A binder for this site has to handle two kinds of chemistry at once. The surface mixes oily side chains, which need covering, with charged residues and backbone groups, which need new partners when they lose their water. The target is thiamine biosynthesis protein ThiS from a Candidatus Bathyarchaeota archaeon, and the binder is a nanobody. All structures and binding outcomes here are computed, not measured.

Target sequence: MSKEERIQPVKIIIPKNEKSLRNLLKENNVLIQVKNGHRIVLMEGKSLTDLDQVIPLGKKIVVISFSVLGGG

Starting nanobody: QVQLQESGGGSVQAGGSLTLSCAASGYGDNTYIVGWFRQAPGKENEGVAAIVSRDNGTTYADSVKGRFTISRDNAKDTVYLRMNSLKPEDTAIYYCASIVLLPDGESVRTYWGQGTQVTVSS

The two are predicted to dock like this:
Amino acid sequence: MSKEERIQPVKIIIPKNEKSLRNLLKENNVLIQVKNGHRIVLMEGKSLTDLDQVIPLGKKIVVISFSVLGGG
Amino acid sequence: QVQLQESGGGSVQAGGSLTLSCAASGYGDNTYIVGWFRQAPGKENEGVAAIVSRDNGTTYADSVKGRFTISRDNAKDTVYLRMNSLKPEDTAIYYCASIVLLPDGESVRTYWGQGTQVTVSS
């Protein structure tokens, strides 16, 4: 049995130059939430967990929040 | 239609082990994430572990690293949380949740289970 919740937009980050995932997340004010497990980072549907990996120019990064609030 | 059903909760002694299961189906071809959250009395929900459908990539909260393992069995549409070296502070209601990335690539839909109680006695 499951409860369906509402549809929510994701945060999308597209880097303007090649940089580490750490710096990209820091520039977008989500690094802390990713480090503490409140947000998950995907690129092309694959999880990114290595903060030192380099993200190519123009690659779409999707940041997804786990909501802790009932109903939202 | 996504369906989530948790099982495997119960009471164990400190130092013991317990495995939670989440039967999670109905995703079609969508990329999805299945995760475990927990809420102890008087505390906020805490993300525990998550696994991504496309590559089985995992993430863990720092408080459970090295003790908990999340895994997925594609053939049975089931995600497991194996919990070892349990401590009284792991006592909580554990929720299976899934996040489905919609085909537009710009939004998600979230589904929550009912919760299963885990109690760790000292």

Numbering runs sequentially along each chain, without an antibody scheme. Initially, the binder's CDR3 loop pairs its backbone with target Gln8 and Val10, while CDR2 meets target Gly45 to Ser47. Binder Ile33, Phe37, Ala50 and Ile99 surround target Phe66. Each step mutates the template, meaning the best design so far.

## Step 1

G28T+I99F+S107T in the binder leaves predicted binding about as is. In CDR3, Ile99 touches target Ile64 and Phe66, whereas Phe99 keeps only Ile64. Neither new threonine makes a steady contact. The pose shifts, trading contacts elsewhere, and the template stays.

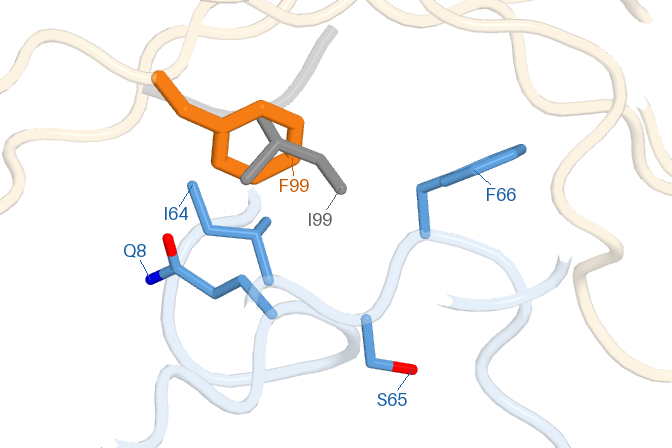
I99F near target Ile64 and Phe66, with the old side chain gray, the new one orange and target residues blue. Each close-up shows one of several predicted models, with close polar atoms joined by dashes; only those that persist from model to model count as bonds in the text.

## Step 2

The predicted effect of V52F+T58Y+T110H on binding is a reduction. Binder Val52 normally rests against target Leu42 and Ser47, while Thr58 and Thr110 only graze the target. All the replacements are bulkier, so crowding is plausible, but the model cannot place this variant reliably.

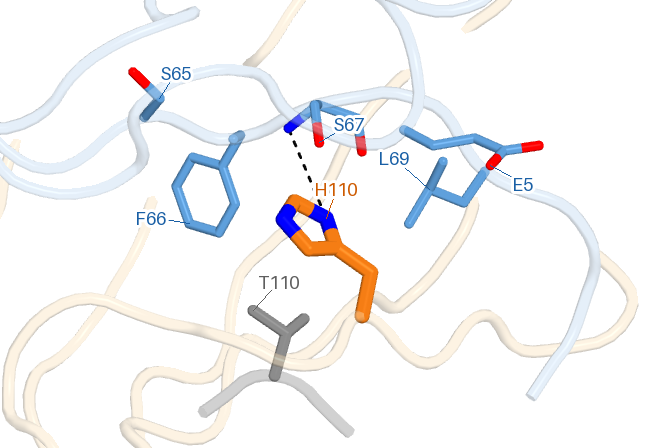
T110H near target Glu5, Ser67 and Leu69.

## Step 3

With S53N+I99Y+Y111N, the binder is predicted to hold the target more tightly. Tyr99 keeps isoleucine's contacts with target Ile64 and Phe66, offering a broad ring to these hydrophobic residues. Asn111 settles against target Glu5, where the old tyrosine only brushed nearby residues. CDR2 position 53 has no steady contact either way.

Binder Ile33 also reaches target Ile64, and Thr110 gains a hydrogen bond to the target's Arg6 backbone. The credit cannot be divided, and all three mutations enter the template.

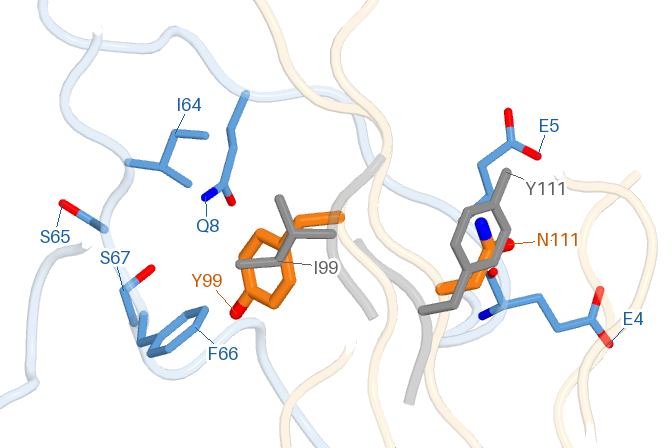
I99Y and Y111N near target Glu5, Ile64 and Phe66.

## Step 4

If D55I+V108Y+N111I is introduced, binding is expected to weaken sharply, with no dependable pose. Binder Asp55 hydrogen-bonds to target Ser47, which an isoleucine side chain cannot do. Val108 nestles against target Gln8, Val10 and Ile64, where tyrosine may not fit. Ile111 would also put a nonpolar group beside target Glu5.

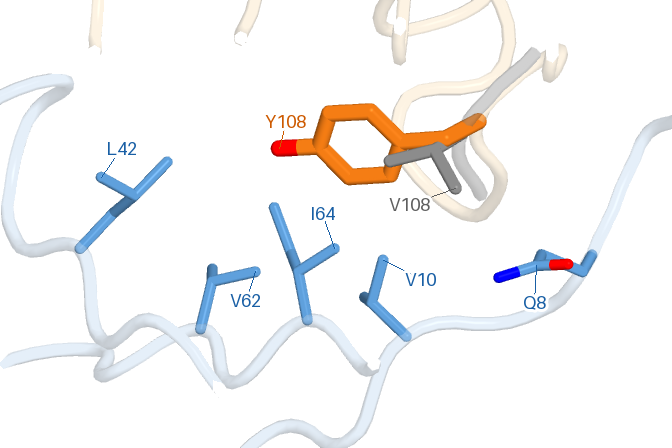
V108Y laid onto the earlier design's pose, near target Gln8, Val10 and Ile64.

## Step 5

T110I seems to enhance predicted affinity. This CDR3 position keeps its backbone pairing with target Arg6, gives up threonine's additional hydrogen bond there, and now packs against target Gln8. Binder Asn111 gains a hydrogen bond to target Glu5.

Because the mutation stands alone, the gain is its own. Isoleucine suits a strand and can cover the carbon portion of a polar side chain, which probably outweighs the lost bond. It joins the template.

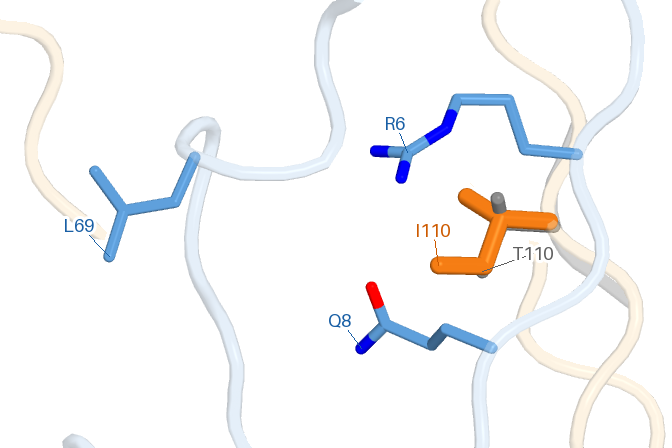
T110I near target Arg6, Gln8 and Leu69.

## Step 6

With T58K+L101M+L102P, computed binding comes out much weaker than for the template. Binder Thr58 and Leu101 have only glancing contacts, but Leu102 lies against target Ile7. Proline could remove that packing and bend CDR3, though the pose is too uncertain to tell.

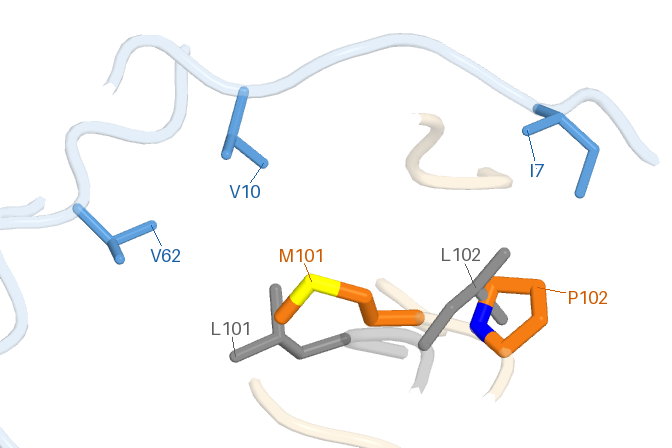
L101M and L102P laid onto the earlier design's pose, near target Ile7 and Val10.

## Step 7

R109P greatly weakens predicted binding, leaving no reliable pose. Binder Arg109 packs against target Glu5 and Ile7 and forms a salt bridge with Glu5. Proline lacks both the reach and the charge. It also restricts the backbone between binder residues 108 and 110, which pair with the target, so it probably disrupts the strand as well.

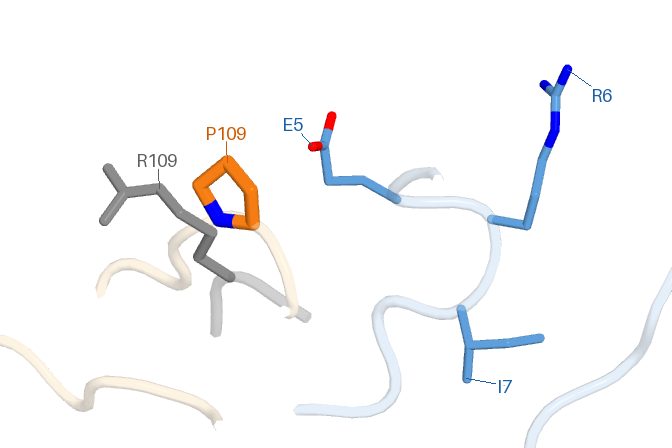
R109P near target Glu5, Arg6 and Ile7.

## Step 8

The modelled effect of R54Y+Y99R+S107G is a large reduction in binding. Binder Arg54 normally touches target Gly45, and Ser107 skims target Ile7 to Val10. Arg99 would bring a charge to hydrophobic target Ile64 and Phe66, while glycine could loosen CDR3. Without a trustworthy pose, both remain inferences.

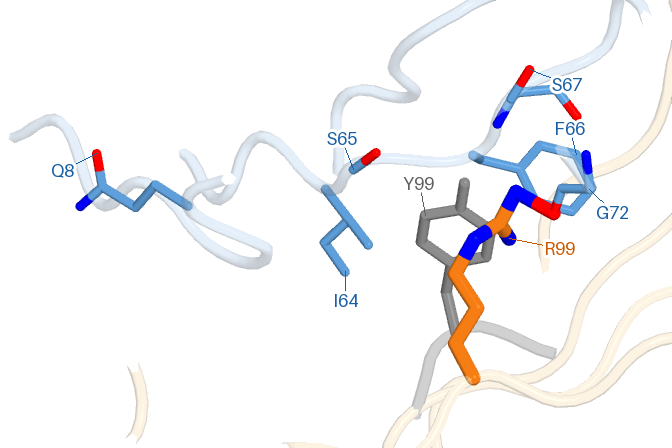
Y99R near target Ile64 and Phe66.

## Step 9

With I33M+D55Y+G57T, the binder is predicted to hold the target far more loosely, and its placement is unresolved. In CDR1, Ile33 had covered target Ile40 and Ile64. In CDR2, Asp55 had bonded to target Ser47, with Gly57 close by. Larger side chains may not fit against that target loop.

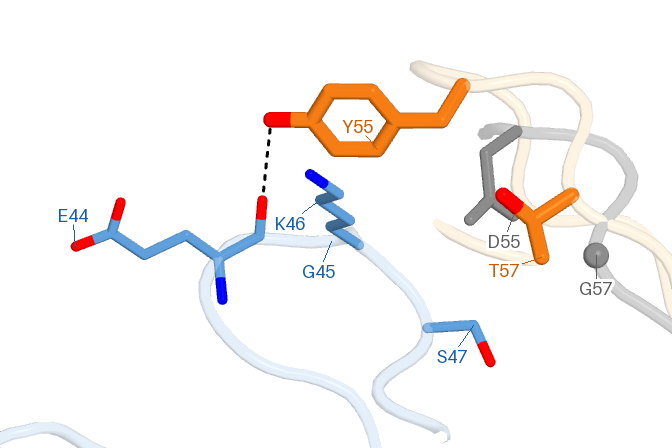
D55Y and G57T near target Gly45, Lys46 and Ser47.

## Step 10

If T31N+D104Y+S107A is introduced, predicted binding weakens. Binder Asn31 gains a hydrogen bond to the target's Gly45 backbone, Tyr104 bonds through its backbone to target Lys60, and Ala107 remains as peripheral as serine. However, binder Val52, Arg54 and Thr59 lose packing against target Leu42, Gly45 and Gly37, respectively. The new bonds apparently fail to repay those losses.

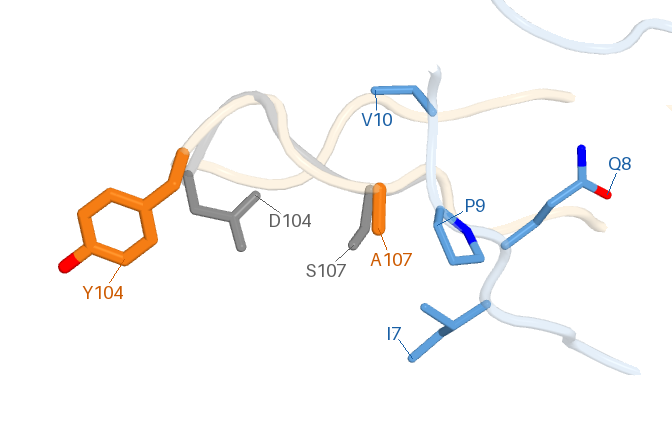
S107A and D104Y, with target Ile7 to Val10 drawn.

## Step 11

G28T+D55N appears to enhance affinity in the model. Asn55 keeps the contact with target Lys46 and the hydrogen bond to the Ser47 backbone, and trades aspartate's other bond to Ser47 for packing. Binder Val52 gains contact with target Ser47, and framework Asn45 bonds to the target's Leu69 backbone.

A small polar group seems sufficient at 55, even uncharged. Thr28 makes no steady contact, so Asn55 is the likelier contributor, though it is not tested alone. Both are carried forward.

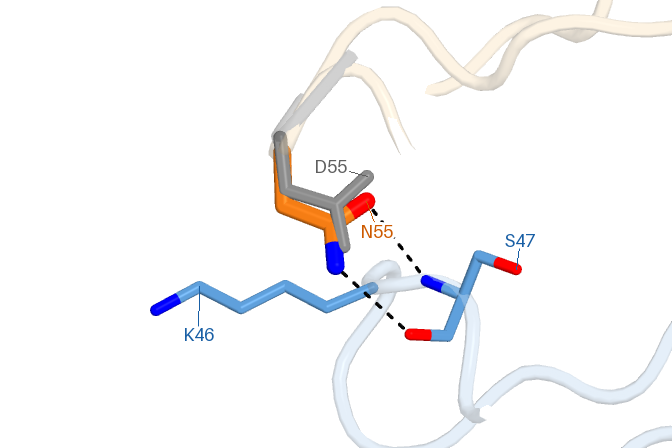
D55N near target Lys46 and Ser47.

## Step 12

With N30S+N56D, predicted binding is about equal to the template's. Neither position, in CDR1 and CDR2 respectively, steadily touches the target before or after, which fits the neutral result. The template is unchanged.

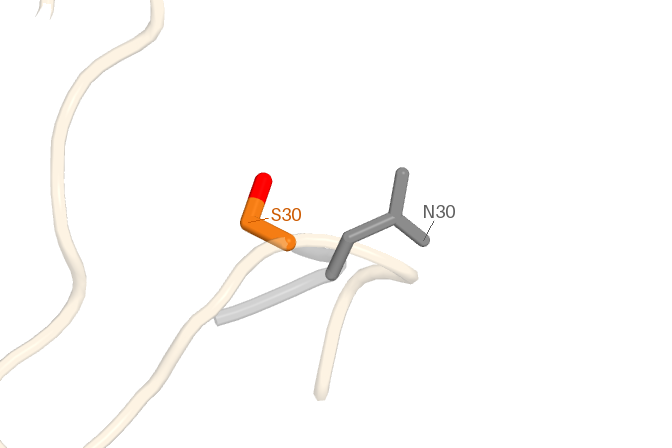
N30S, with no target residue close enough to draw.

## Step 13

A50L+N55F+Y99F severely weakens predicted binding, and no convincing pose emerges. Leucine may crowd target Phe66, which binder Ala50 already touches. Phe55 loses the polar group facing target Ser47, and Phe99 drops a hydroxyl near target Ile64 and Phe66. Phenylalanine at 99 was tolerated in step 1, making the other mutations likelier suspects.

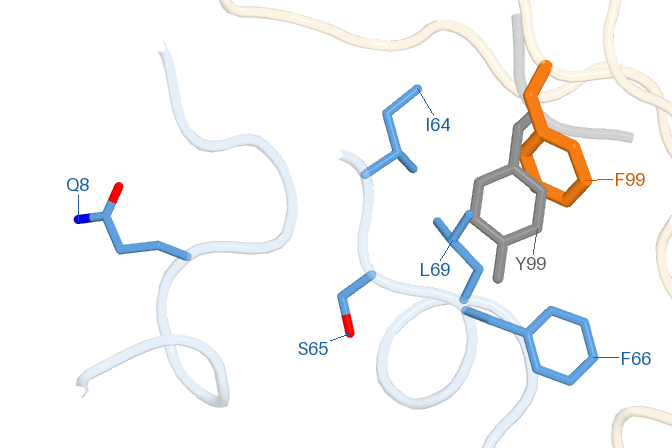
Y99F near target Ile64 and Phe66.

## Step 14

The predicted effect of L102W is a reduction in binding. Tryptophan touches target Ile7 just as leucine does, and binder Glu106 gains contact with target Ile12. But binder Arg109 loses Ile7, and Asn45 loses its bond to target Leu69. The larger ring seems to unsettle more than it adds.

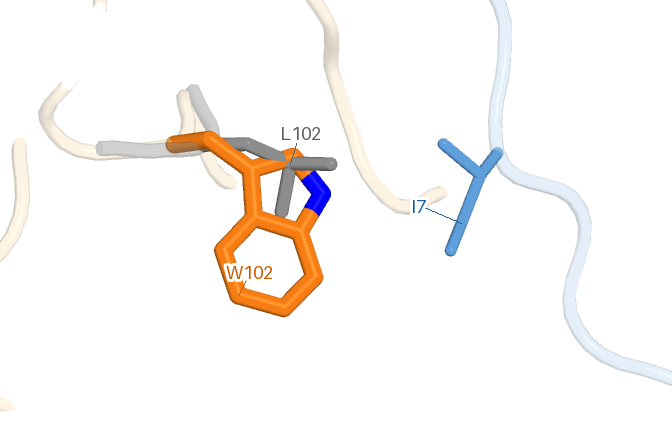
L102W beside target Ile7.

## Step 15

With N30S+V34I+S107T, the binder is predicted to grip the target more tightly. Thr107 packs against target Ile7 and Gln8, which serine only skimmed, while CDR1 positions 30 and 34 make no steady contact. Binder Gly105 gains a backbone hydrogen bond to target Lys60, and Asn111 and Trp112 add packing on target Glu5 and Glu4.

Threonine's extra methyl may help, but it made no steady contact in step 1, so any benefit probably depends on its surroundings. All three mutations enter the template.

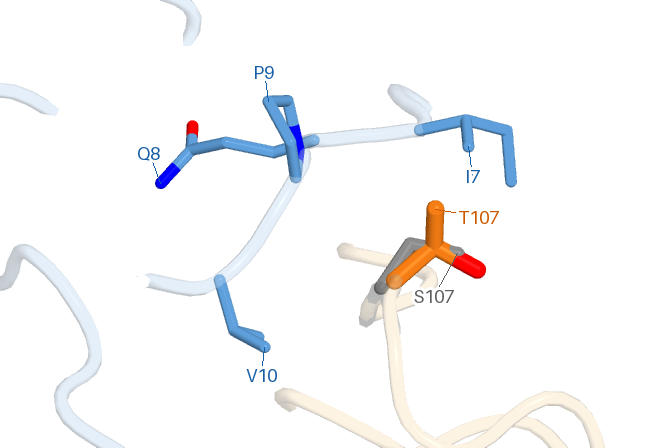
S107T near target Ile7, Gln8, Pro9 and Val10.

## Step 16

If G35A+Y99V is introduced, binding is expected to fall steeply, with no credible pose. Binder Gly35 lies just beside target Phe66, where even a methyl might intrude. Valine may also be too short to cover target Ile64 and Phe66 as tyrosine does.

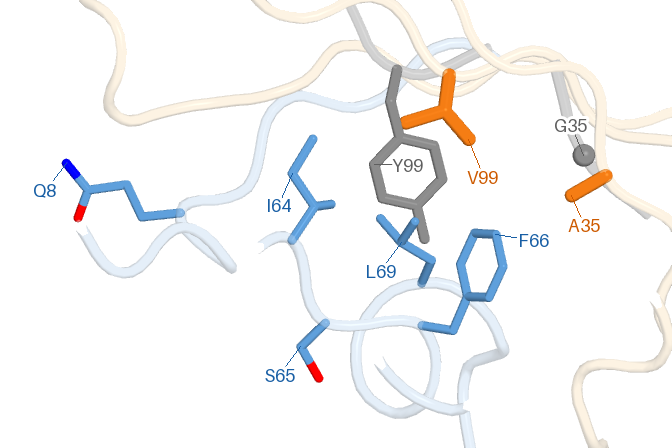
Y99V and G35A near target Ile64 and Phe66.

## Step 17

G35W+T59Y+N111R seems to diminish predicted affinity greatly. Trp35 reaches target Ile40, Ser65 and Phe66, and Tyr59 keeps Ile40 while exchanging Gly37 for Ser47. Arg111 loses asparagine's hold on target Glu5, despite its complementary charge.

Binder Phe37 and Asn45 also lose target Leu69, and Gly47 loses its backbone pairing with target Ser67. The added bulk may be wedging the framework away.

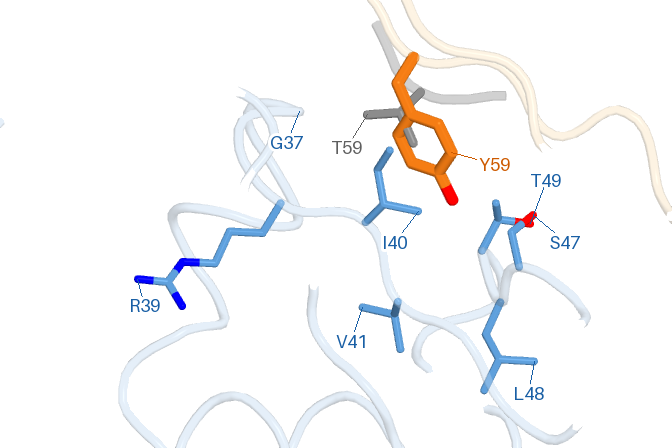
T59Y near target Gly37, Ile40 and Ser47.

## What this target wants

The best design comes from step 15 and carries G28T+N30S+V34I+S53N+D55N+I99Y+S107T+T110I+Y111N. Its predicted binding is far better than the starting design's, with a confidently modelled interface.

Final nanobody: QVQLQESGGGSVQAGGSLTLSCAASGYTDSTYIIGWFRQAPGKENEGVAAIVNRNNGTTYADSVKGRFTISRDNAKDTVYLRMNSLKPEDTAIYYCASYVLLPDGETVRINWGQGTQVTVSS

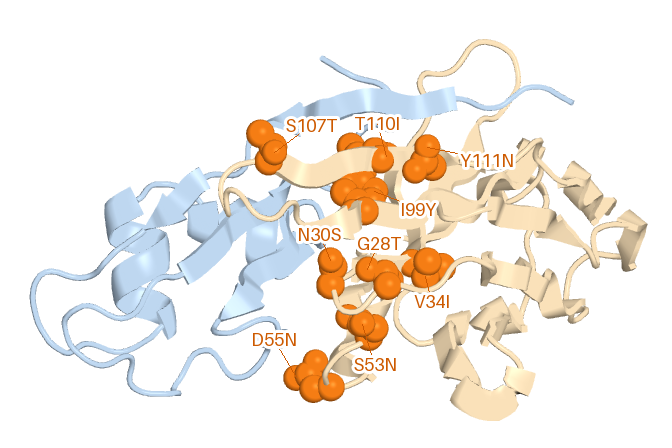
The final complex, with the target pale blue, the binder pale orange and side chains that differ from the start as orange spheres.

The predictions favor an intact CDR3 strand, with binder residues 106, 108 and 110 pairing with the backbone of target Val10, Gln8 and Arg6. Along it, they favor branched side chains at 107, 108 and 110, arginine at 109 and asparagine at 111 facing target Glu5, and leucine over tryptophan at nearby 102. Ile110 is the only gain shown in isolation.

Around target Ile40, Ile64, Phe66 and Leu69, the favored binder offers hydrophobic cover from Ile33, Phe37 and Tyr99, while staying small at 35 and 50. At target Ser47, it has a compact hydrogen-bonding residue at 55, best represented by asparagine.

The predictions argue against proline in the CDR3 strand and, less firmly because those mutations came in groups, against charge at 99 or bulk at 35, 50, 52, 55 and 108. New contacts are favored when the existing packing and backbone pairing survive them.